The target is the imidazole glycerol phosphate synthase subunit HisH from Staphylococcus.

Target sequence: GYEVVVSNNQNIIDQAETIILPGVGHFKDAMSEIKRLNLDAILAKNTDKKMIGICLGMQLMYEYSDEGDASGLGFIPGNISRIQTEYPVPHLGWNNLVSKHPMLNQDVYFVHSYQAPMSENVIAYAQYGTDIPAIVQFNNYIV

Starting nanobody (VHH) sequence: EVQLVESGGGLVQAGGSLRLSCVASGIDVGTTVMAWYRQPPGNERDWVATITRVQIFYADSVKGRFTVSRDNAKNTLYLQMNSLEPEDTATYYCWDNRSNIWGQGTLVTVSS

This is the structural model for those sequences.
Amino acid sequence: GYEVVVSNNQNIIDQAETIILPGVGHFKDAMSEIKRLNLDAILAKNTDKKMIGICLGMQLMYEYSDEGDASGLGFIPGNISRIQTEYPVPHLGWNNLVSKHPMLNQDVYFVHSYQAPMSENVIAYAQYGTDIPAIVQFNNYIV
Amino acid sequence: EVQLVESGGGLVQAGGSLRLSCVASGIDVGTTVMAWYRQPPGNERDWVATITRVQIFYADSVKGRFTVSRDNAKNTLYLQMNSLEPEDTATYYCWDNRSNIWGQGTLVTVSS
């Protein structure tokens, strides 16, 4: 698995070079938990850092999700909407990620009916009759 | 070219109010993540507030006293500062996430 940084220890997050937001589950429930833990404010403080969102964590970085009619963090433009594909929805099962980062070209298990839009923030996606983002990166500034 | 220009700083007595402005060019303030930071004299830069596409977040030390807003017609980000305390004395900077550009800052001095 991976870890979600759920912490009252703001110092650990403030000192990180990269922040990874993972997660599985329902968008609205996840946003409610983030708000209850004050993690939304902690993340907003650190928007000047590289942030990587994976699966649900990726979706939470967007403006809004049709899943539960809920607002996200609003770091990345776009809305989470139902997957539009000729294949069955939900997208269920193992599928490979496509990425220009070789370490990310791995198989991942999908259980979801909603997707983020493709954009320059997407660093890994799966193909399922359409391109479905799986991992996004926020703030990739070139010096 | 992105440019951010802060103004509105000055000397104010404790308990007073000031409104800072950050006039932007080269970006649309309504469509980007922006933030206010401050640097007290001789100290590190502190986060004040972030405005995202959907909501606004505040540091605990300013919550309830400071308010961020945008005026898209003037392409300007505002920081309304109420109930000022000497600890709020700092140079205040606005920052734009998309361009990673900082303004030059505006000095706020709160006297006791």

All structures and effects on binding described here are computed, not measured.

## Candidate 1: R53N

Binder R53, in CDR2, lies against target E63 and P77 and forms a backbone-to-backbone hydrogen bond with target G74. With R53N, predicted affinity is essentially unchanged, and the starting design remains the current lead. Asparagine loses P77 but keeps the backbone bond and adds another hydrogen bond to G74, which may compensate.

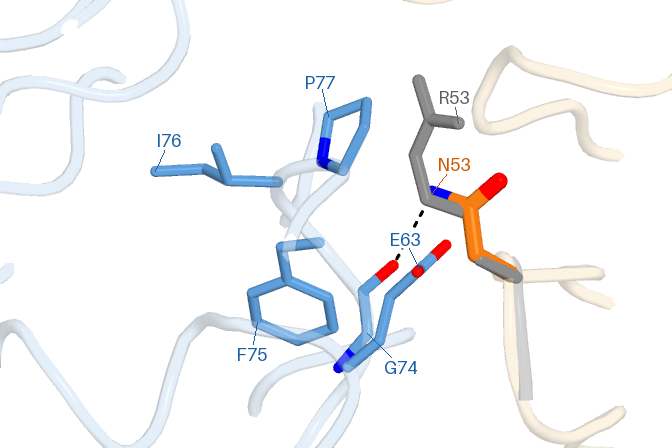
R53N beside target E63, G74, F75, I76 and P77, with the old side chain gray, the new one orange and target residues blue. Each close-up shows one of several predicted models, with close polar atoms joined by dashes; a bond that most other predictions lack is treated as absent in the text.

## Candidate 2: T52H

Binder T52, in CDR2, hydrogen-bonds to the backbone of target L73 and contacts target G74 and F75. T52H comes out far behind in the prediction. The model finds no reliable binding arrangement, possibly because histidine is too bulky this close to the target backbone.

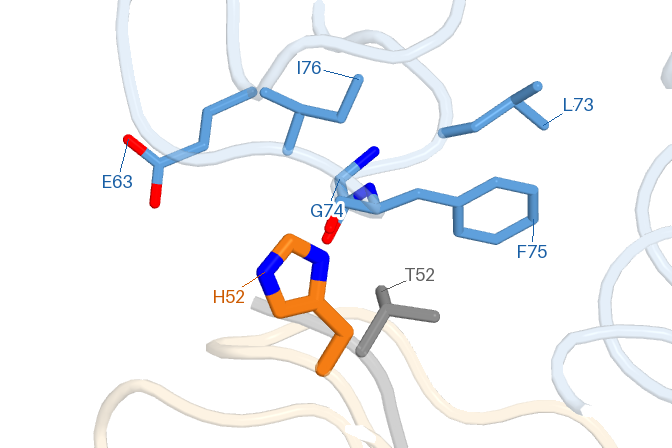
T52H, overlaid on the earlier design's pose, near target E63 and L73 to I76.

## Candidate 3: F57S

F57S removes a CDR2 ring that rests on the target's helical residues D40, A41 and A44. The candidate is about as likely to bind, by the model, and the current lead stays. Serine touches only A41, suggesting that the ring's contacts alone contribute little.

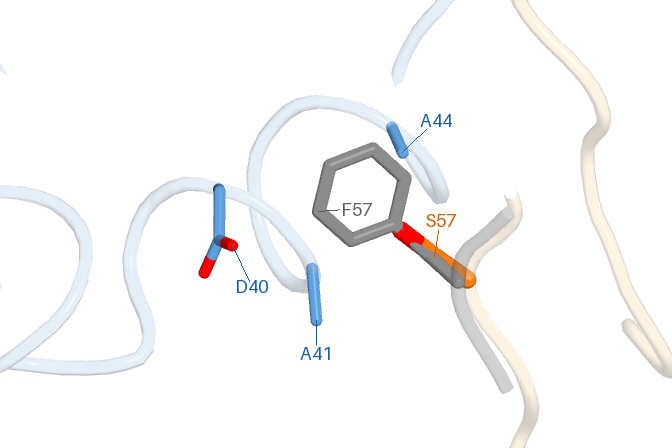
F57S beside target D40, A41 and A44.

## Candidate 4: R53E

R53E reverses the charge of the binder residue that contacts target E63, G74 and P77. Predicted affinity falls sharply. No dependable complex emerges, but since neutral asparagine is tolerated here, repulsion from E63 is a likelier cause than loss of the positive charge.

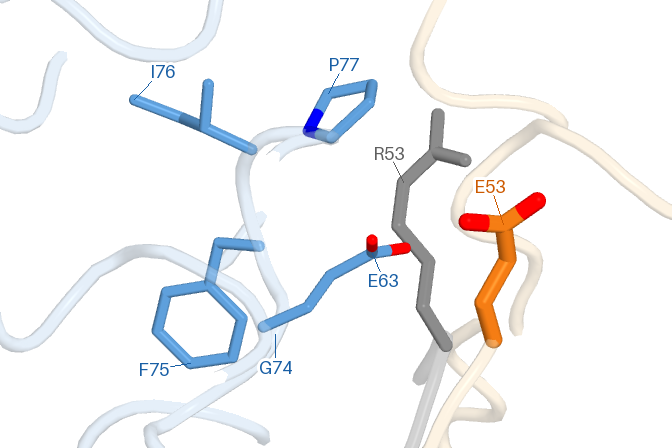
R53E near target E63 and G74 to P77.

## Candidate 5: F57Y

F57Y adds a hydroxyl to the binder ring lying on target D40, A41 and A44. This candidate is predicted to bind more tightly and becomes the current lead. Tyrosine keeps those contacts and hydrogen-bonds to D40, a polar attachment that probably explains the gain. Elsewhere, binder R98 forms a salt bridge with target E120, and binder T52 loses contact with target G74.

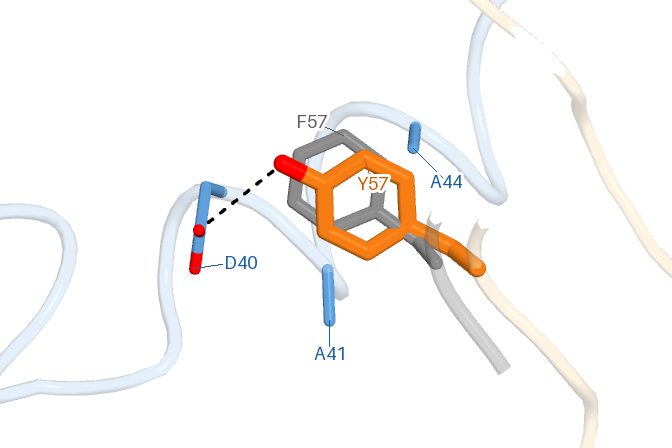
F57Y beside target D40, A41 and A44.

## Candidate 6: N97D

Binder N97, in CDR3, contacts target F138 and hydrogen-bonds to target N139 and the backbone of target T47. By the model, N97D is far less likely to bind. The binder cannot be placed with confidence. Aspartate has a similar shape but is charged and cannot donate side-chain hydrogen bonds, which this site may require.

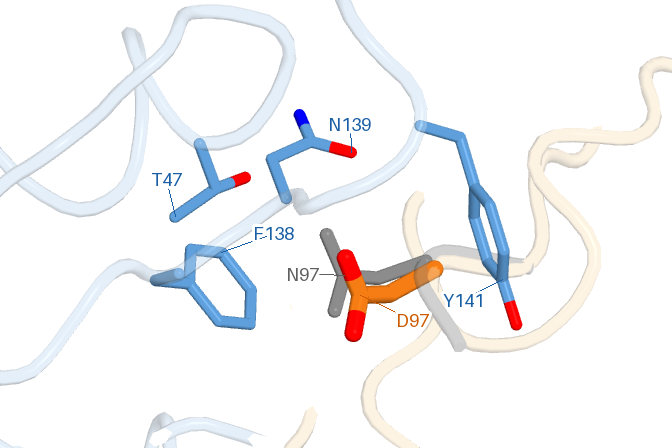
N97D among target T47, F138, N139 and Y141.

## Candidate 7: V33L

V33L enlarges a CDR1 side chain that touches target T47, F75 and F138. It comes out ahead in the prediction and joins F57Y in the current lead. Leucine contacts T47 and F75, and its neighbors adjust: binder Y57 gains a hydrogen bond to the backbone of target L73, and binder W47 and T52 reach target A44 and G74, respectively. Binder T50, T52 and R53 also give up contacts. Leucine may fit the hydrophobic surface better, though the contacts do not settle the cause.

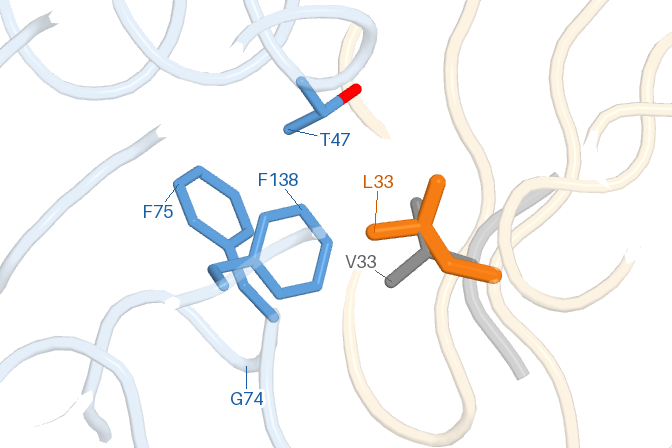
V33L near target T47, G74, F75 and F138.

## Candidate 8: T52H+N97V

T52H+N97V replaces binder T52, now touching target G74, and binder N97, which engages target T47, F138 and N139. The pair is predicted to bind much more weakly. Histidine contacts target E63 and G74, while valine keeps F138 but loses the hydrogen bonds. That loss plausibly matters, but T52H alone already causes a large predicted drop in the starting design, so valine's share is unclear.

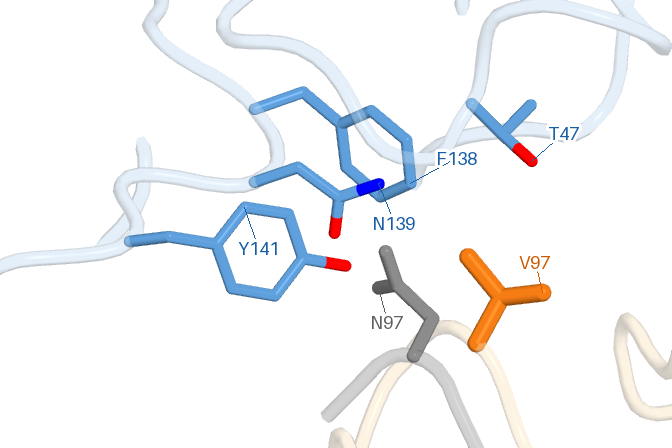
N97V among target T47, F138, N139 and Y141.

## Candidate 9: Y57L

Binder Y57 now lies against target D40, A44 and F75 and hydrogen-bonds to the backbone of target L73. Predicted affinity falls with Y57L. Leucine covers target D40, A41 and A44 but loses F75 and the hydrogen bond, suggesting that tyrosine's reach and hydroxyl provide its advantage.

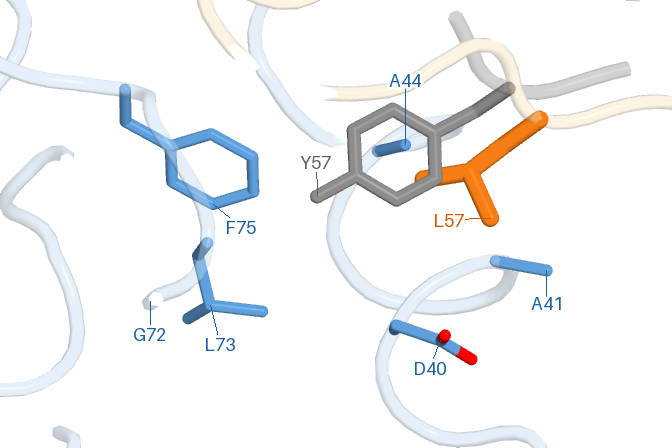
Y57L with target D40, A41, A44, G72, L73 and F75.

## Candidate 10: L33A+Y57F

L33A+Y57F shortens the binder leucine touching target T47 and F75 and removes the hydroxyl from the tyrosine bonded to target L73. The prediction puts this candidate far behind the current lead. There is no trustworthy structure to inspect. Lost packing and a lost hydrogen bond could both contribute, and their effects cannot be separated.

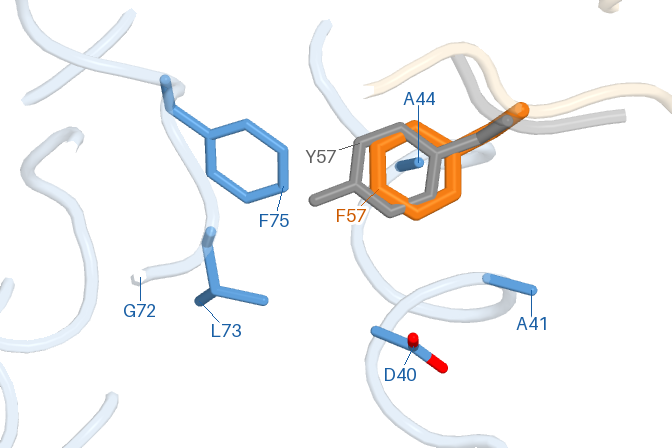
Y57F with target D40, A41, A44, G72, L73 and F75.

## Candidate 11: L33F+R98S

Binder L33 contacts target T47 and F75, while binder R98, in CDR3, forms a salt bridge with target E120. L33F+R98S brings a large fall in predicted affinity. Phenylalanine adds contact with target F138, serine only grazes target Y141, and binder N97 loses its hydrogen bond to T47. Crowding by the ring, the missing salt bridge or both may be responsible.

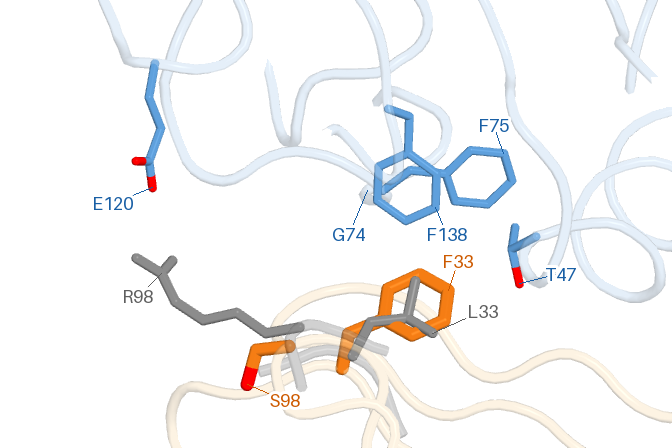
L33F+R98S with target T47, G74, F75, E120 and F138.

## Candidate 12: N97D

N97D recurs, now with V33L present, replacing the binder amide that touches target F138 and hydrogen-bonds to target T47 and N139. The candidate is predicted to bind more weakly than the current lead. Aspartate retains F138 but loses the hydrogen bonds, supporting the idea that this position needs a neutral donor.

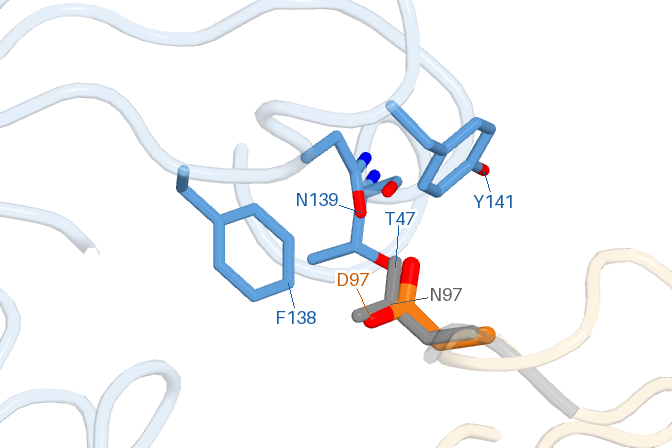
N97D beside target T47, F138, N139 and Y141.

## Candidate 13: T31E+N97Q

T31E+N97Q changes a CDR1 residue with no stable target contact and lengthens the binder amide engaging target T47, F138 and N139. Predicted affinity rises, and both substitutions enter the current lead. Glutamine loses the T47 bond, keeps F138 and the N139 bond, and adds a backbone hydrogen bond to target Y141. Binder R53 also gains contact with target P77. Since binder E31 has no lasting contact either, N97Q seems the likelier contributor, but neither substitution is tested alone.

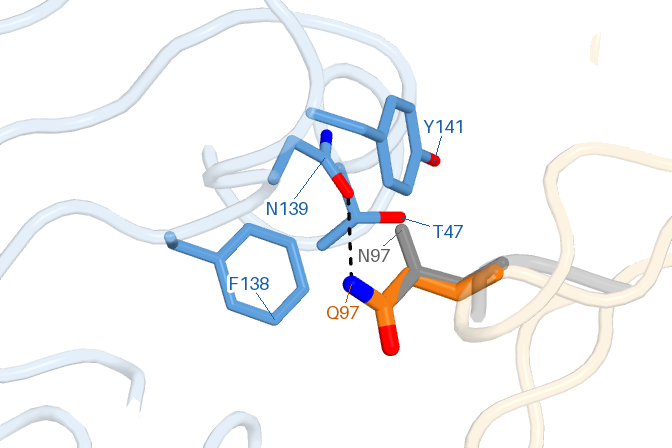
N97Q among target T47, F138, N139 and Y141.

## Candidate 14: N100I

N100I puts a branched hydrophobic side chain at a CDR3 position touching target Y141. By the model, the candidate is less likely to bind. Isoleucine still touches Y141, but binder Q97 loses its backbone bond to that residue and binder R53 leaves target P77. The branching may unsettle the loop.

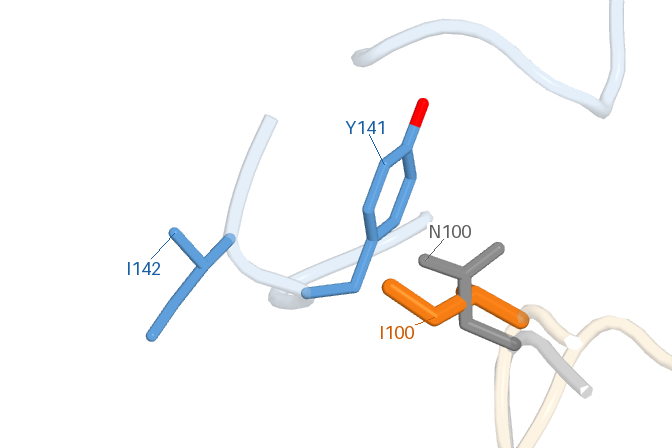
N100I beside target Y141 and I142.

## Candidate 15: Y57V

Y57V replaces the binder tyrosine that spans target D40, A44 and F75 and hydrogen-bonds to target L73. It comes out far behind in the prediction. Valine touches only target A41 and A44, probably being too short to span the site, and it has no hydroxyl. A new hydrogen bond from binder Q55 to the L73 backbone apparently does not compensate.

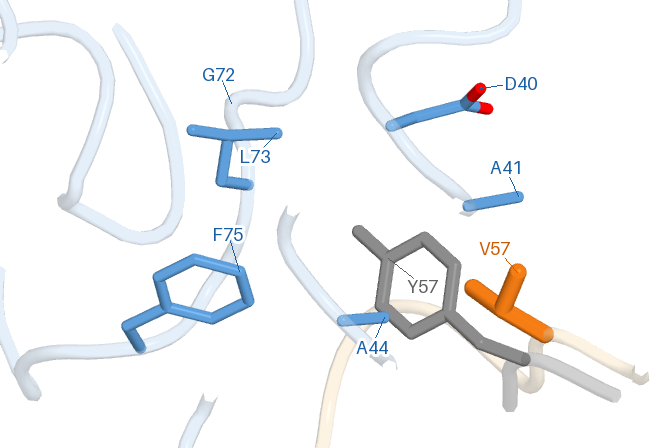
Y57V with target D40, A41, A44, G72, L73 and F75.

## Final design

The best design overall is candidate 13, carrying T31E+V33L+F57Y+N97Q. It is predicted to bind far more tightly than the starting nanobody, and its interface is modelled with confidence.

Final sequence: EVQLVESGGGLVQAGGSLRLSCVASGIDVGETLMAWYRQPPGNERDWVATITRVQIYYADSVKGRFTVSRDNAKNTLYLQMNSLEPEDTATYYCWDQRSNIWGQGTLVTVSS

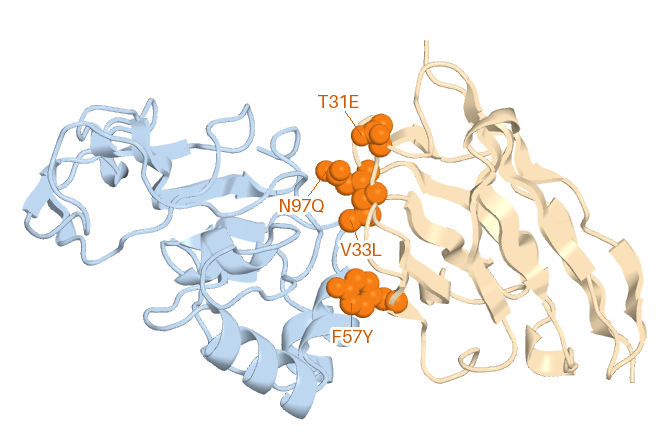
The whole final complex, with the target pale blue, the binder pale orange and the side chains of T31E+V33L+F57Y+N97Q as orange spheres.

## What the predictions favor

The predictions favor tyrosine at binder position 57, where it contacts target D40, A44 and F75 and hydrogen-bonds to the L73 backbone. At position 33 they favor leucine, a medium-sized hydrophobic residue, against target T47, F75 and F138. At position 97 they favor a neutral amide that bonds to target N139, with glutamine preferred when accompanied by T31E.

Around these, the modelled interface retains a small binder T52 beside target G74, binder R53 in a salt bridge with target E63, and a polar binder N100 against target Y141. Binder W47, T50, V54 and W95 also make contacts but remain untested.

The predictions argue against acidic residues at binder positions 53 and 97, histidine at 52, isoleucine at 100, and leucine or valine in place of Y57. L33A, L33F, N97V and R98S also warrant caution, although each appears only alongside another substitution.